The target was a toxin from Bacteroidota, or possibly one domain of it. The site considered here lay mostly on helices, with a contribution from a strand, and mixed aromatic and aliphatic side chains with polar and charged ones.

The target sequence was: MPKYDFLISIKAKEDLQRIWEYTFENWSENQADDYYLSIVNKIEQICDHPFSGIDCDFIRAGYRKAWIKSHVIFYRLASNHTIEIIRILHQKQDVNPDLFL

The binder, a 120-residue nanobody, began as: EVQLVESGGGLVQAGGSLRLSCAASGFDIRNNKTTWYRQAPGKEREWVAAIFLFFFTLYADSVKGRFTISRDNSKNTVYLQMNSLKPEDTAVYYCNVNSLDGNSPGQKYWGQGTQVTVSS

Predicted complex (target, then binder):
């Protein structure tokens, strides 16, 4: 099957940047890089298997989520073999629809 | 085979500008994190700036507003534009790529470095 492409929303880019900066400040550059790479690798896994995430219709129809370490990647299938990464939120963060606007 | 070649260093007066280049071969620079480090004599190697896969850049506080990291995908090259240079910026500048190539976690590629000297 052809691999899906992905798009990263502005908010998801900001999420990823904050995750890297937090890890860098509290741990090390190597750990920040490793965590960043683990998230990128998980996004690539989602592109290989776009339906593998858990359905999040309670947030919005068509949204899915997948876990990586202490974070949850929220995404949806967009048109024509593309997924959109919507948010990357800490697993203990309260989730409400306003986070996905 | 992965190779990184830095260039663009030299001697410049304080307040001047230089642009460093890190030309990559053997992989696609778009798909990796690229970091500039510098090391002055007698000091530890210092993280300077990084450009990440697709979308964002980060800078050390000491260079914010003066240095700009960028990428030219058509030339497979990362640049460090250094403006308003100070004598404290004198160092050997190294380009580092953190590979996303999956079976070698933490595999990093280094260039040989390019000397930047800022005279007062």
């Amino acid at each position: 099957m052809p691999k899906y492409d992905f798009l990263i929303s502005i908010k998801a880019k900001e999420d990823l940047q904050r995750i890297w900066e937090y890890t860098f400040e509290n741990w090390s550059e190597n750990q920040a890089d490793d965590y960043y790479l683990s998230i990128v690798n998980k996004i690539e896994q989602i592109c290989d298997h776009p339906f593998s995430g858990i359905d999040c219709d309670f947030i919005r129809a068509g949204y899915r989520k997948a876990w990586i370490k202490s974070h949850v990647i929220f995404y949806r299938l967009a048109s024509n073999h593309t997924i959109e990464i919507i948010r990357i939120l800490h697993q203990k963060q309260d989730v409400n629809p306003d986070l996905f606007l | 085979e992965v190779q990184l070649v830095e260039s663009g260093g030299g001697l410049v007066q304080a307040g001047g500008s230089l642009r460093l280049s890190c030309a990559a071969s053997g992989f696609d620079i778009r798909n990796n994190k690229t970091t500039w480090y510098r090391q002055a004599p007698g000091k530890e190697r210092e993280w300077v700036a990084a450009i990440f896969l697709f979308f964002f850049t980060l800078y050390a506080d000491s260079v914010k507003g003066r240095f700009t990291i960028s990428r030219d995908n058509s030339k497979n090259t990362v640049y460090l534009q250094m403006n308003s240079l100070k004598p404290e910026d004198t160092a050997v500048y190294y380009c580092n790529v953190n590979s996303l190539d999956g079976n070698s976690p933490g595999q990093k590629y280094w260039g040989q470095g390019t000397q930047v000297t800022v005279s007062s």

Residues were numbered sequentially along each chain, not by an antibody convention. All structures were predicted, and every verdict on binding was computed from them rather than measured. Each round made one or two swaps in the template, the best design so far. The starting template had no reliably modelled position on the target.

The first round combined K33R in the binder's CDR1 with F52S in CDR2, neither old residue having a known partner. By the model's reckoning, the variant was a weaker binder than the template. Its placement remained uncertain, so no contact could explain the decline.

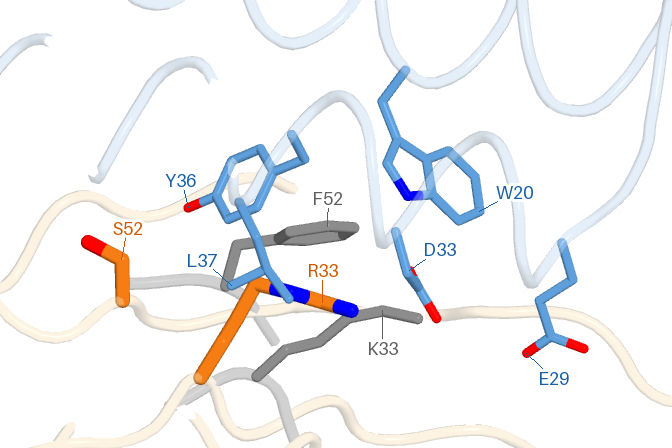
K33R and F52S near target W20, E29, D33 and Y36, with old side chains in gray, new ones in orange and target residues in blue. Only one of the repeated predictions is pictured each time, with dashes for its possible hydrogen bonds; only those that persist from model to model count as bonds in the text.

The second round tried K33Q, exchanging the same lysine for a neutral amide. Taken alone, this swap was predicted to loosen binding. Again no dependable pose emerged. Since round one had kept the positive charge and also fallen behind, charge was not an evident common cause.

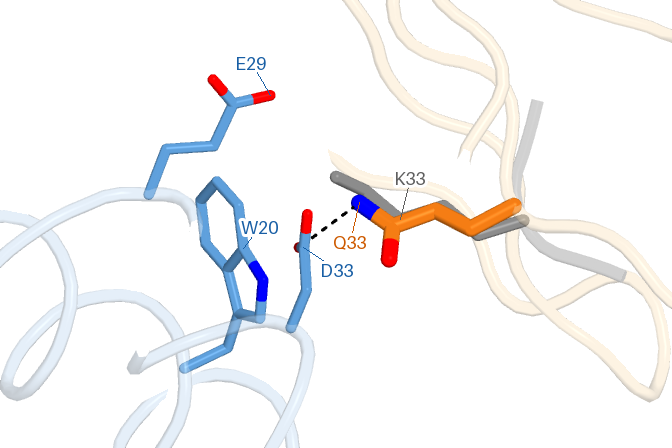
K33Q near target W20, E29 and D33.

Round three paired T57F in CDR2 with L100I in CDR3, both at positions without established contacts. Predicted binding was on par with the template's. An added ring and a reshaped aliphatic side chain left the pose unresolved, and neither was kept.

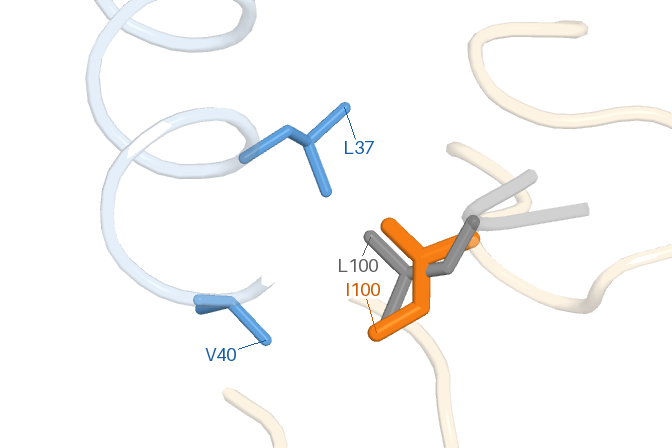
L100I near target L37 and V40.

In round four, L100A cut that CDR3 leucine back to a methyl group. The model rated the variant as good a binder as the template. With neither design reliably placed, the tie said little about the leucine's role, and the starting sequence stayed.

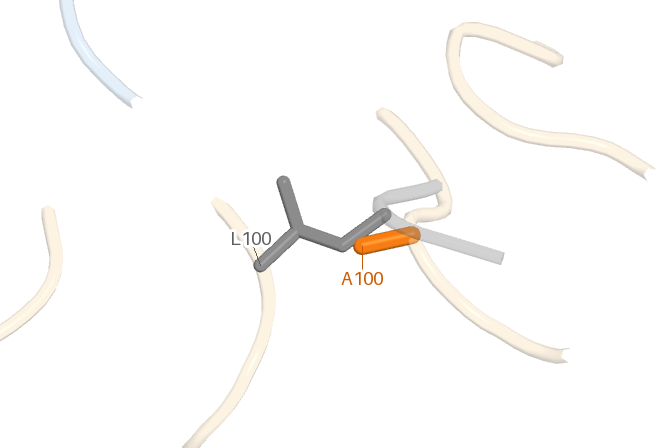
L100A, with the old binder laid onto the new pose and no target residue close enough to draw.

Round five replaced two CDR2 phenylalanines, still without defined partners, through F52L and F56V. The pair was predicted to bind far more tightly than the template, and a credible pose appeared. Binder L52 rested against target Y36, while V56 nestled among target K13, L16, Q17 and Y36. Smaller hydrophobic groups probably let the loop settle where two rings had not fitted, although their shares could not be separated. This variant became the template.

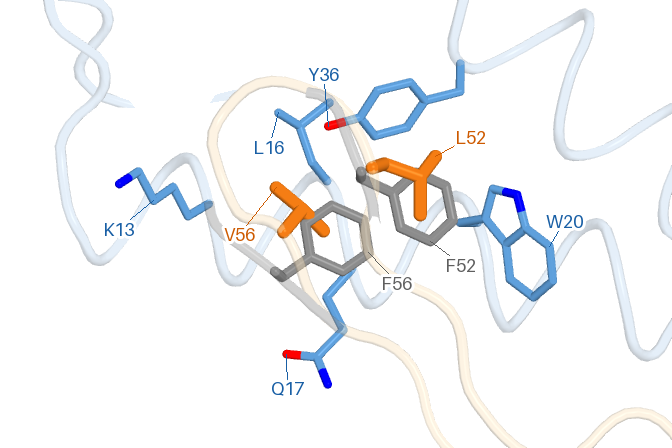
F52L and F56V near target K13, L16, Q17, W20 and Y36.

Round six introduced F54I and V56L in CDR2. Binder F54 had lain against target F6, I8, L16 and V40, with a backbone hydrogen bond to K13, while V56 had occupied the niche just described. Computed binding was far worse than the template's. I54 retained only F6 and V40, and L56 touched Q17, W20 and Y36. Binder L53 and F55 gained some packing, but hydrogen bonds from binder Y37 to target E29 and from the L53 backbone to target Y36 disappeared, as did binder W47's contact with target W20. The altered shapes seemed to have shifted the whole binder.

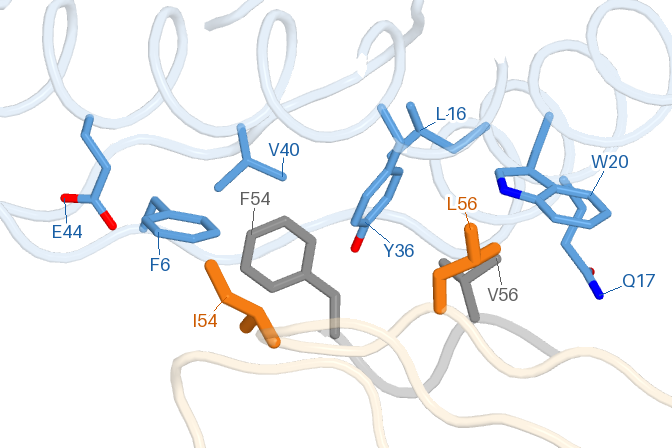
F54I and V56L near target F6, L16, Q17, W20, Y36 and V40.

Round seven made F54L by itself, removing the ring from the hydrophobic patch around target F6 and V40. By the model's reckoning, the variant matched the template and did not replace it. Leucine kept only F6 and V40, and binder V56 lost target K13. In CDR3, however, N98 and K108 formed hydrogen bonds to target D33 and N30 respectively, and L100 met target L37. These gains may have offset the losses.

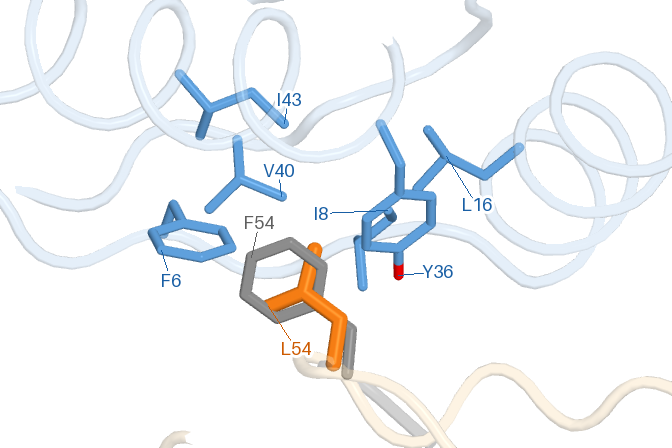
F54L near target F6, I8, L16, Y36 and V40.

Round eight applied L52I and L53I to the CDR2 leucines that met target Y36, the first by packing and the second through a backbone hydrogen bond. The pair was expected to bind about as tightly as the template. Both interactions survived, and I53 also reached target V40. The isomers apparently did much the same work, and the leucines stayed.

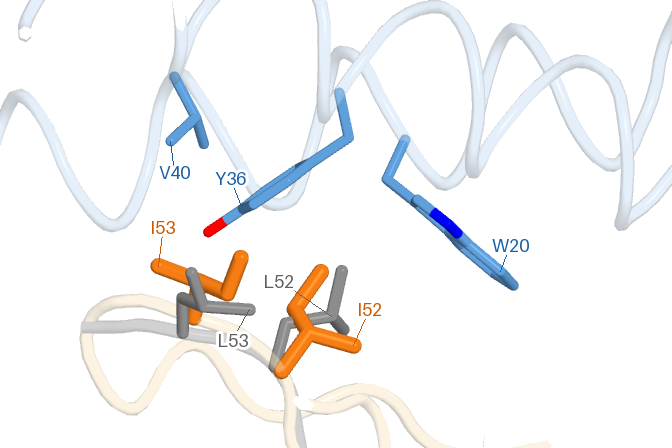
L52I and L53I near target W20, Y36 and V40.

Round nine brought L53P and F54Q to the binder residues that had supplied that backbone bond and covered the hydrophobic patch. Predicted binding was level with the template's. Proline, which has no backbone NH, only grazed target Y36, but Q54 hydrogen-bonded to that tyrosine and packed against it, I8 and V40. One polar link may have stood in for another. Neither swap was adopted.

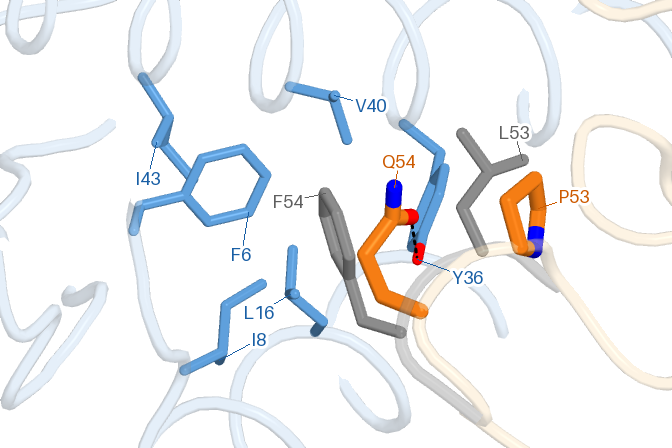
L53P and F54Q near target F6, I8, L16, Y36 and V40.

Round ten combined L52I and F54I, changing the binder's contacts with target Y36 and with the patch around F6. The model judged this a far weaker binder than the template, and could no longer place it reliably. I52 had been tolerated beside I53, whereas both variants carrying I54 had fallen sharply. Branching next to the backbone might suit position 54 poorly, but that swap was never isolated.

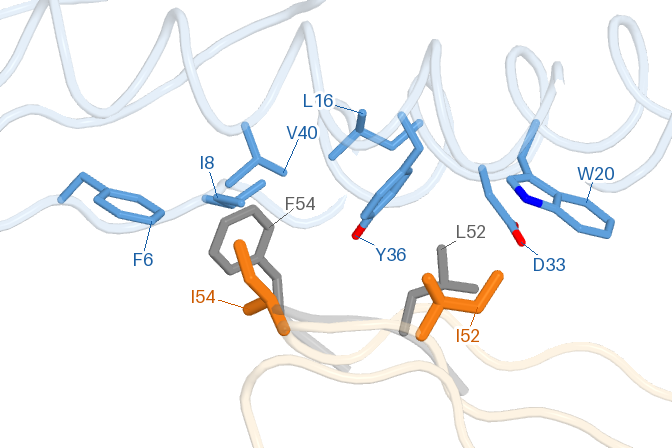
F54I and L52I near target F6, I8, W20, Y36 and V40.

In round eleven, L58V shortened a CDR2 leucine that had leaned on target Q17, W20 and E21. Taken alone, the swap was predicted to tighten binding, and it entered the template. Valine gave up Q17 but kept W20 and E21. The remaining contacts did not explain the gain, though a compact nonpolar group may have sat more comfortably against the helix.

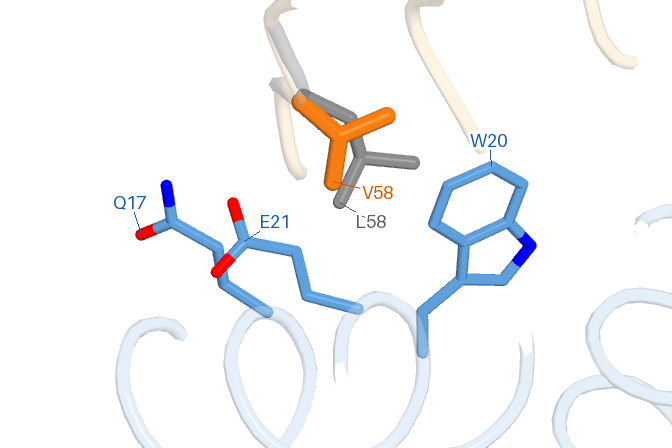
L58V near target Q17, W20 and E21.

Round twelve added hydroxyl groups through F54Y and V58T. In the new template, binder F54 touched target F6, I8 and V40, and V58 touched W20 and E21. Modelled binding was worse than the template's. All those contacts persisted, and T58 even gained a hydrogen bond to E21. Partly burying polar groups may have cost more than the bond repaid, though neither swap could be singled out.

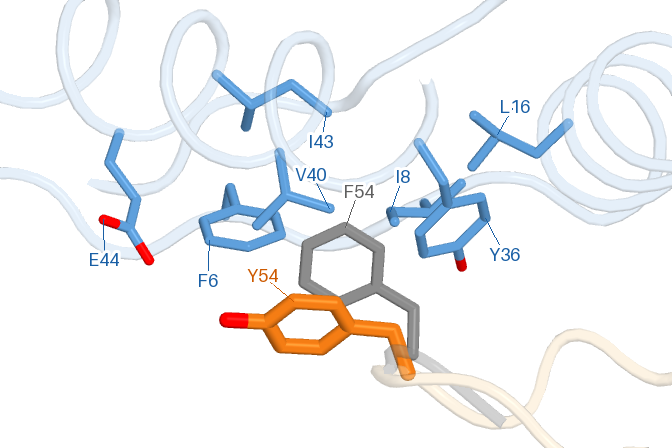
F54Y near target F6, I8, L16, Y36 and V40.

Round thirteen turned to CDR3 with N98H and L100Y. The asparagine had brushed target D33, and the leucine had packed against it. By the model's reckoning, the variant equalled the template, which was retained. H98 still only skimmed D33, while Y100 lay against target L37 instead, apparently trading one contact for another.

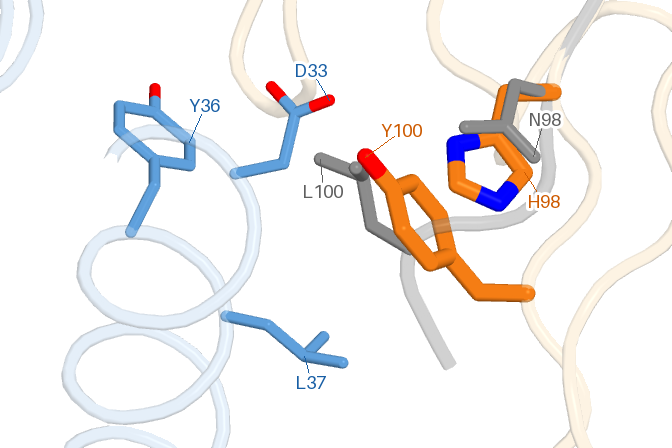
N98H and L100Y near target D33, Y36 and L37.

Round fourteen combined L52F and F54L. Binder L52 now touched both W20 and Y36 of the target, and F54 covered F6, I8 and V40. The pair was predicted to bind far less tightly than the template. F52 kept both aromatic partners, but L54 held only F6, and binder T57 lost its backbone hydrogen bond to target Q17. Because F54L had been tolerated in an earlier template, the likelier cause was the ring at 52 displacing the loop.

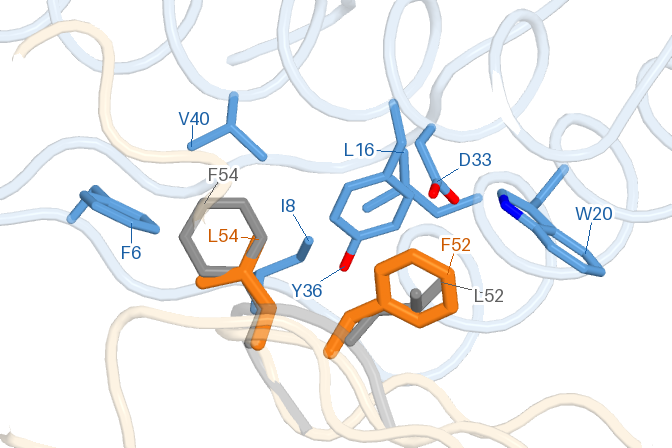
L52F and F54L near target F6, I8, W20, Y36 and V40.

In round fifteen, F54R put a charged side chain in place of the ring on target F6, I8 and V40. Computed binding fell far below the template's. Arginine left the patch for a salt bridge with target E44, while binder V56 lost target K13 and V58 lost E21. The ion pair seemed a poor return for the packing surrendered.

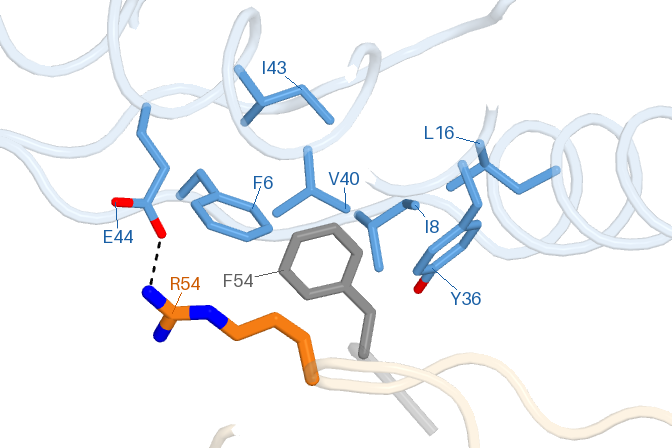
F54R near target F6, I8, V40 and E44.

Round sixteen tried L52T at the binder leucine lying against target W20 and Y36. The model made this a far weaker binder than the template, with no trustworthy pose. Threonine was probably too short and too polar to bridge the two rings.

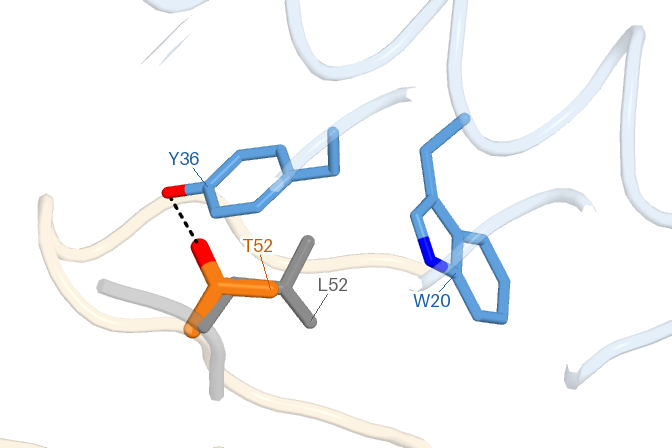
L52T near target W20 and Y36.

In round seventeen, D101R reversed the charge of a CDR3 residue that had no lasting contact with the target. On its own, the swap was expected to leave binding about as tight as the template's, and it was not kept. R101 lay along target L37 and V40 and formed a salt bridge with E44. The cost of ordering a long, flexible side chain may have cancelled these gains.

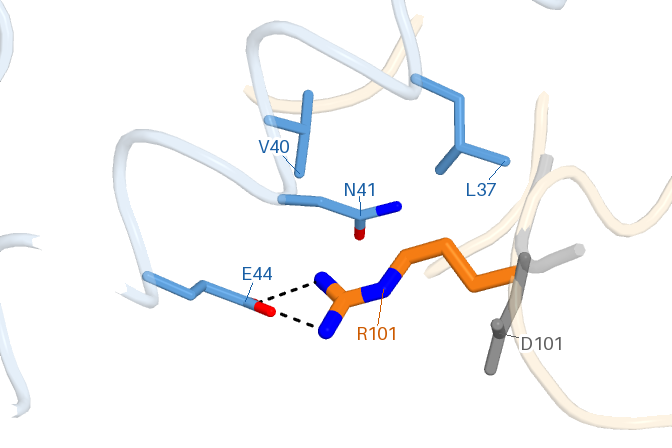
D101R near target L37, V40, N41 and E44.

Round eighteen made G102R at the neighboring binder glycine, which had grazed target L37. Predicted binding was on par with the template's. The arginine only brushed target N41, suggesting a position at the rim of the interface, and the glycine stayed.

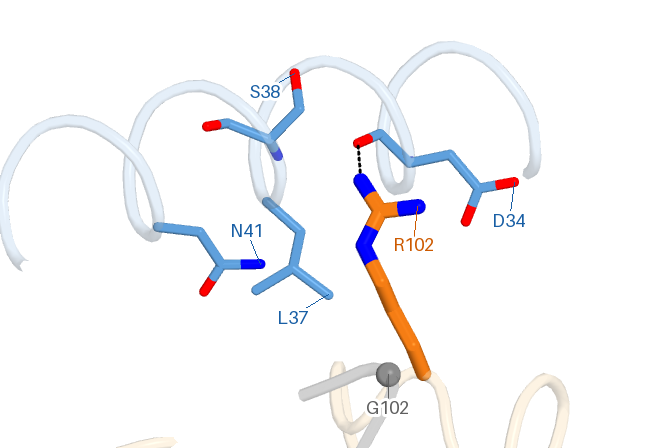
G102R near target D34, L37, S38 and N41.

Round nineteen paired F54L with N98K. Binder F54 had covered target F6, I8 and V40, while N98 had scarcely reached D33. By the model's reckoning, the variant was a stronger binder than the template, and both swaps were kept. L54 held F6 and V40, while K98 packed against target D33, formed a salt bridge with it and hydrogen-bonded to N30. Binder L53 also gained target V40, and L100 gained L37. The lysine's complementary charge plausibly helped, although N98K was never tried alone.

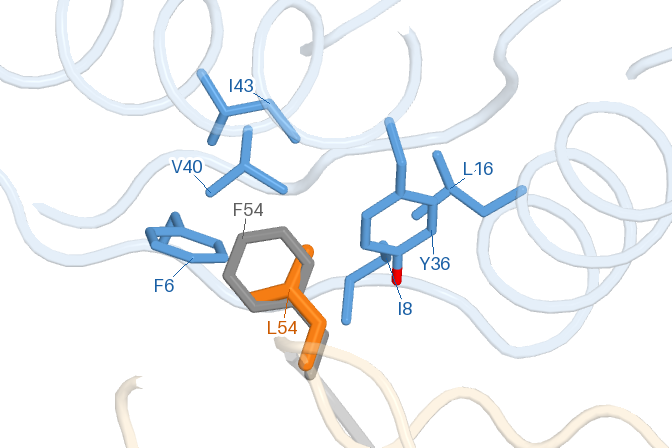
F54L near target F6, I8, L16, Y36 and V40.

That variant was the best overall, carrying F52L, F54L, F56V, L58V and N98K. It had a confidently modelled interface and was predicted to bind far better than the starting design.

Its sequence was: EVQLVESGGGLVQAGGSLRLSCAASGFDIRNNKTTWYRQAPGKEREWVAAILLLFVTVYADSVKGRFTISRDNSKNTVYLQMNSLKPEDTAVYYCNVKSLDGNSPGQKYWGQGTQVTVSS

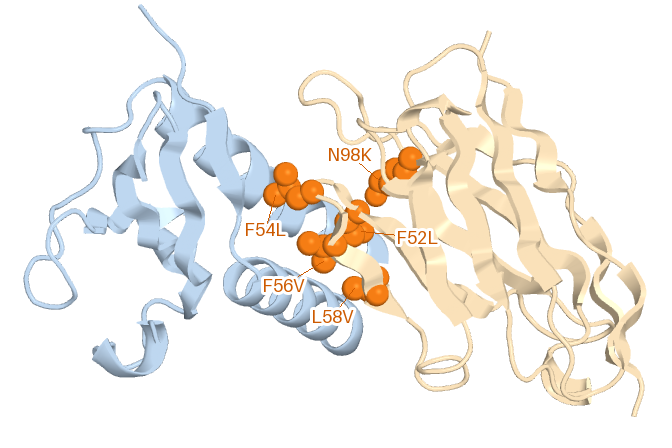
The final complex, with the target in pale blue, the binder in pale orange and side chains that differ from the start as orange spheres.

The predictions favored a CDR2 of modestly sized hydrophobic side chains: leucine at 52 against target W20 and Y36, leucine or phenylalanine at 54 over F6 and V40, valine at 56 among K13, L16, Q17 and Y36, and valine at 58 beside W20 and E21. Backbone hydrogen bonds from binder L53 and T57 tied the loop to target Y36 and Q17. Framework W47 added packing on target W20 and F24, and CDR3's L100 on target L37.

Around this core, the favored design met the target's acids with lysines: K33 with E29 and D33, K98 with D33, and framework K64 with E21. Framework Y37 also hydrogen-bonded to target E29. The clearest things to avoid, in the predictions, were threonine at binder position 52 and arginine at 54. Phenylalanine at 52, isoleucine or tyrosine at 54, leucine at 56 and threonine at 58 were suspect only on the evidence of paired swaps. Arginine at 101 or 102 brought no predicted gain, and a new salt bridge or hydrogen bond appeared to count for little unless the hydrophobic fit was preserved.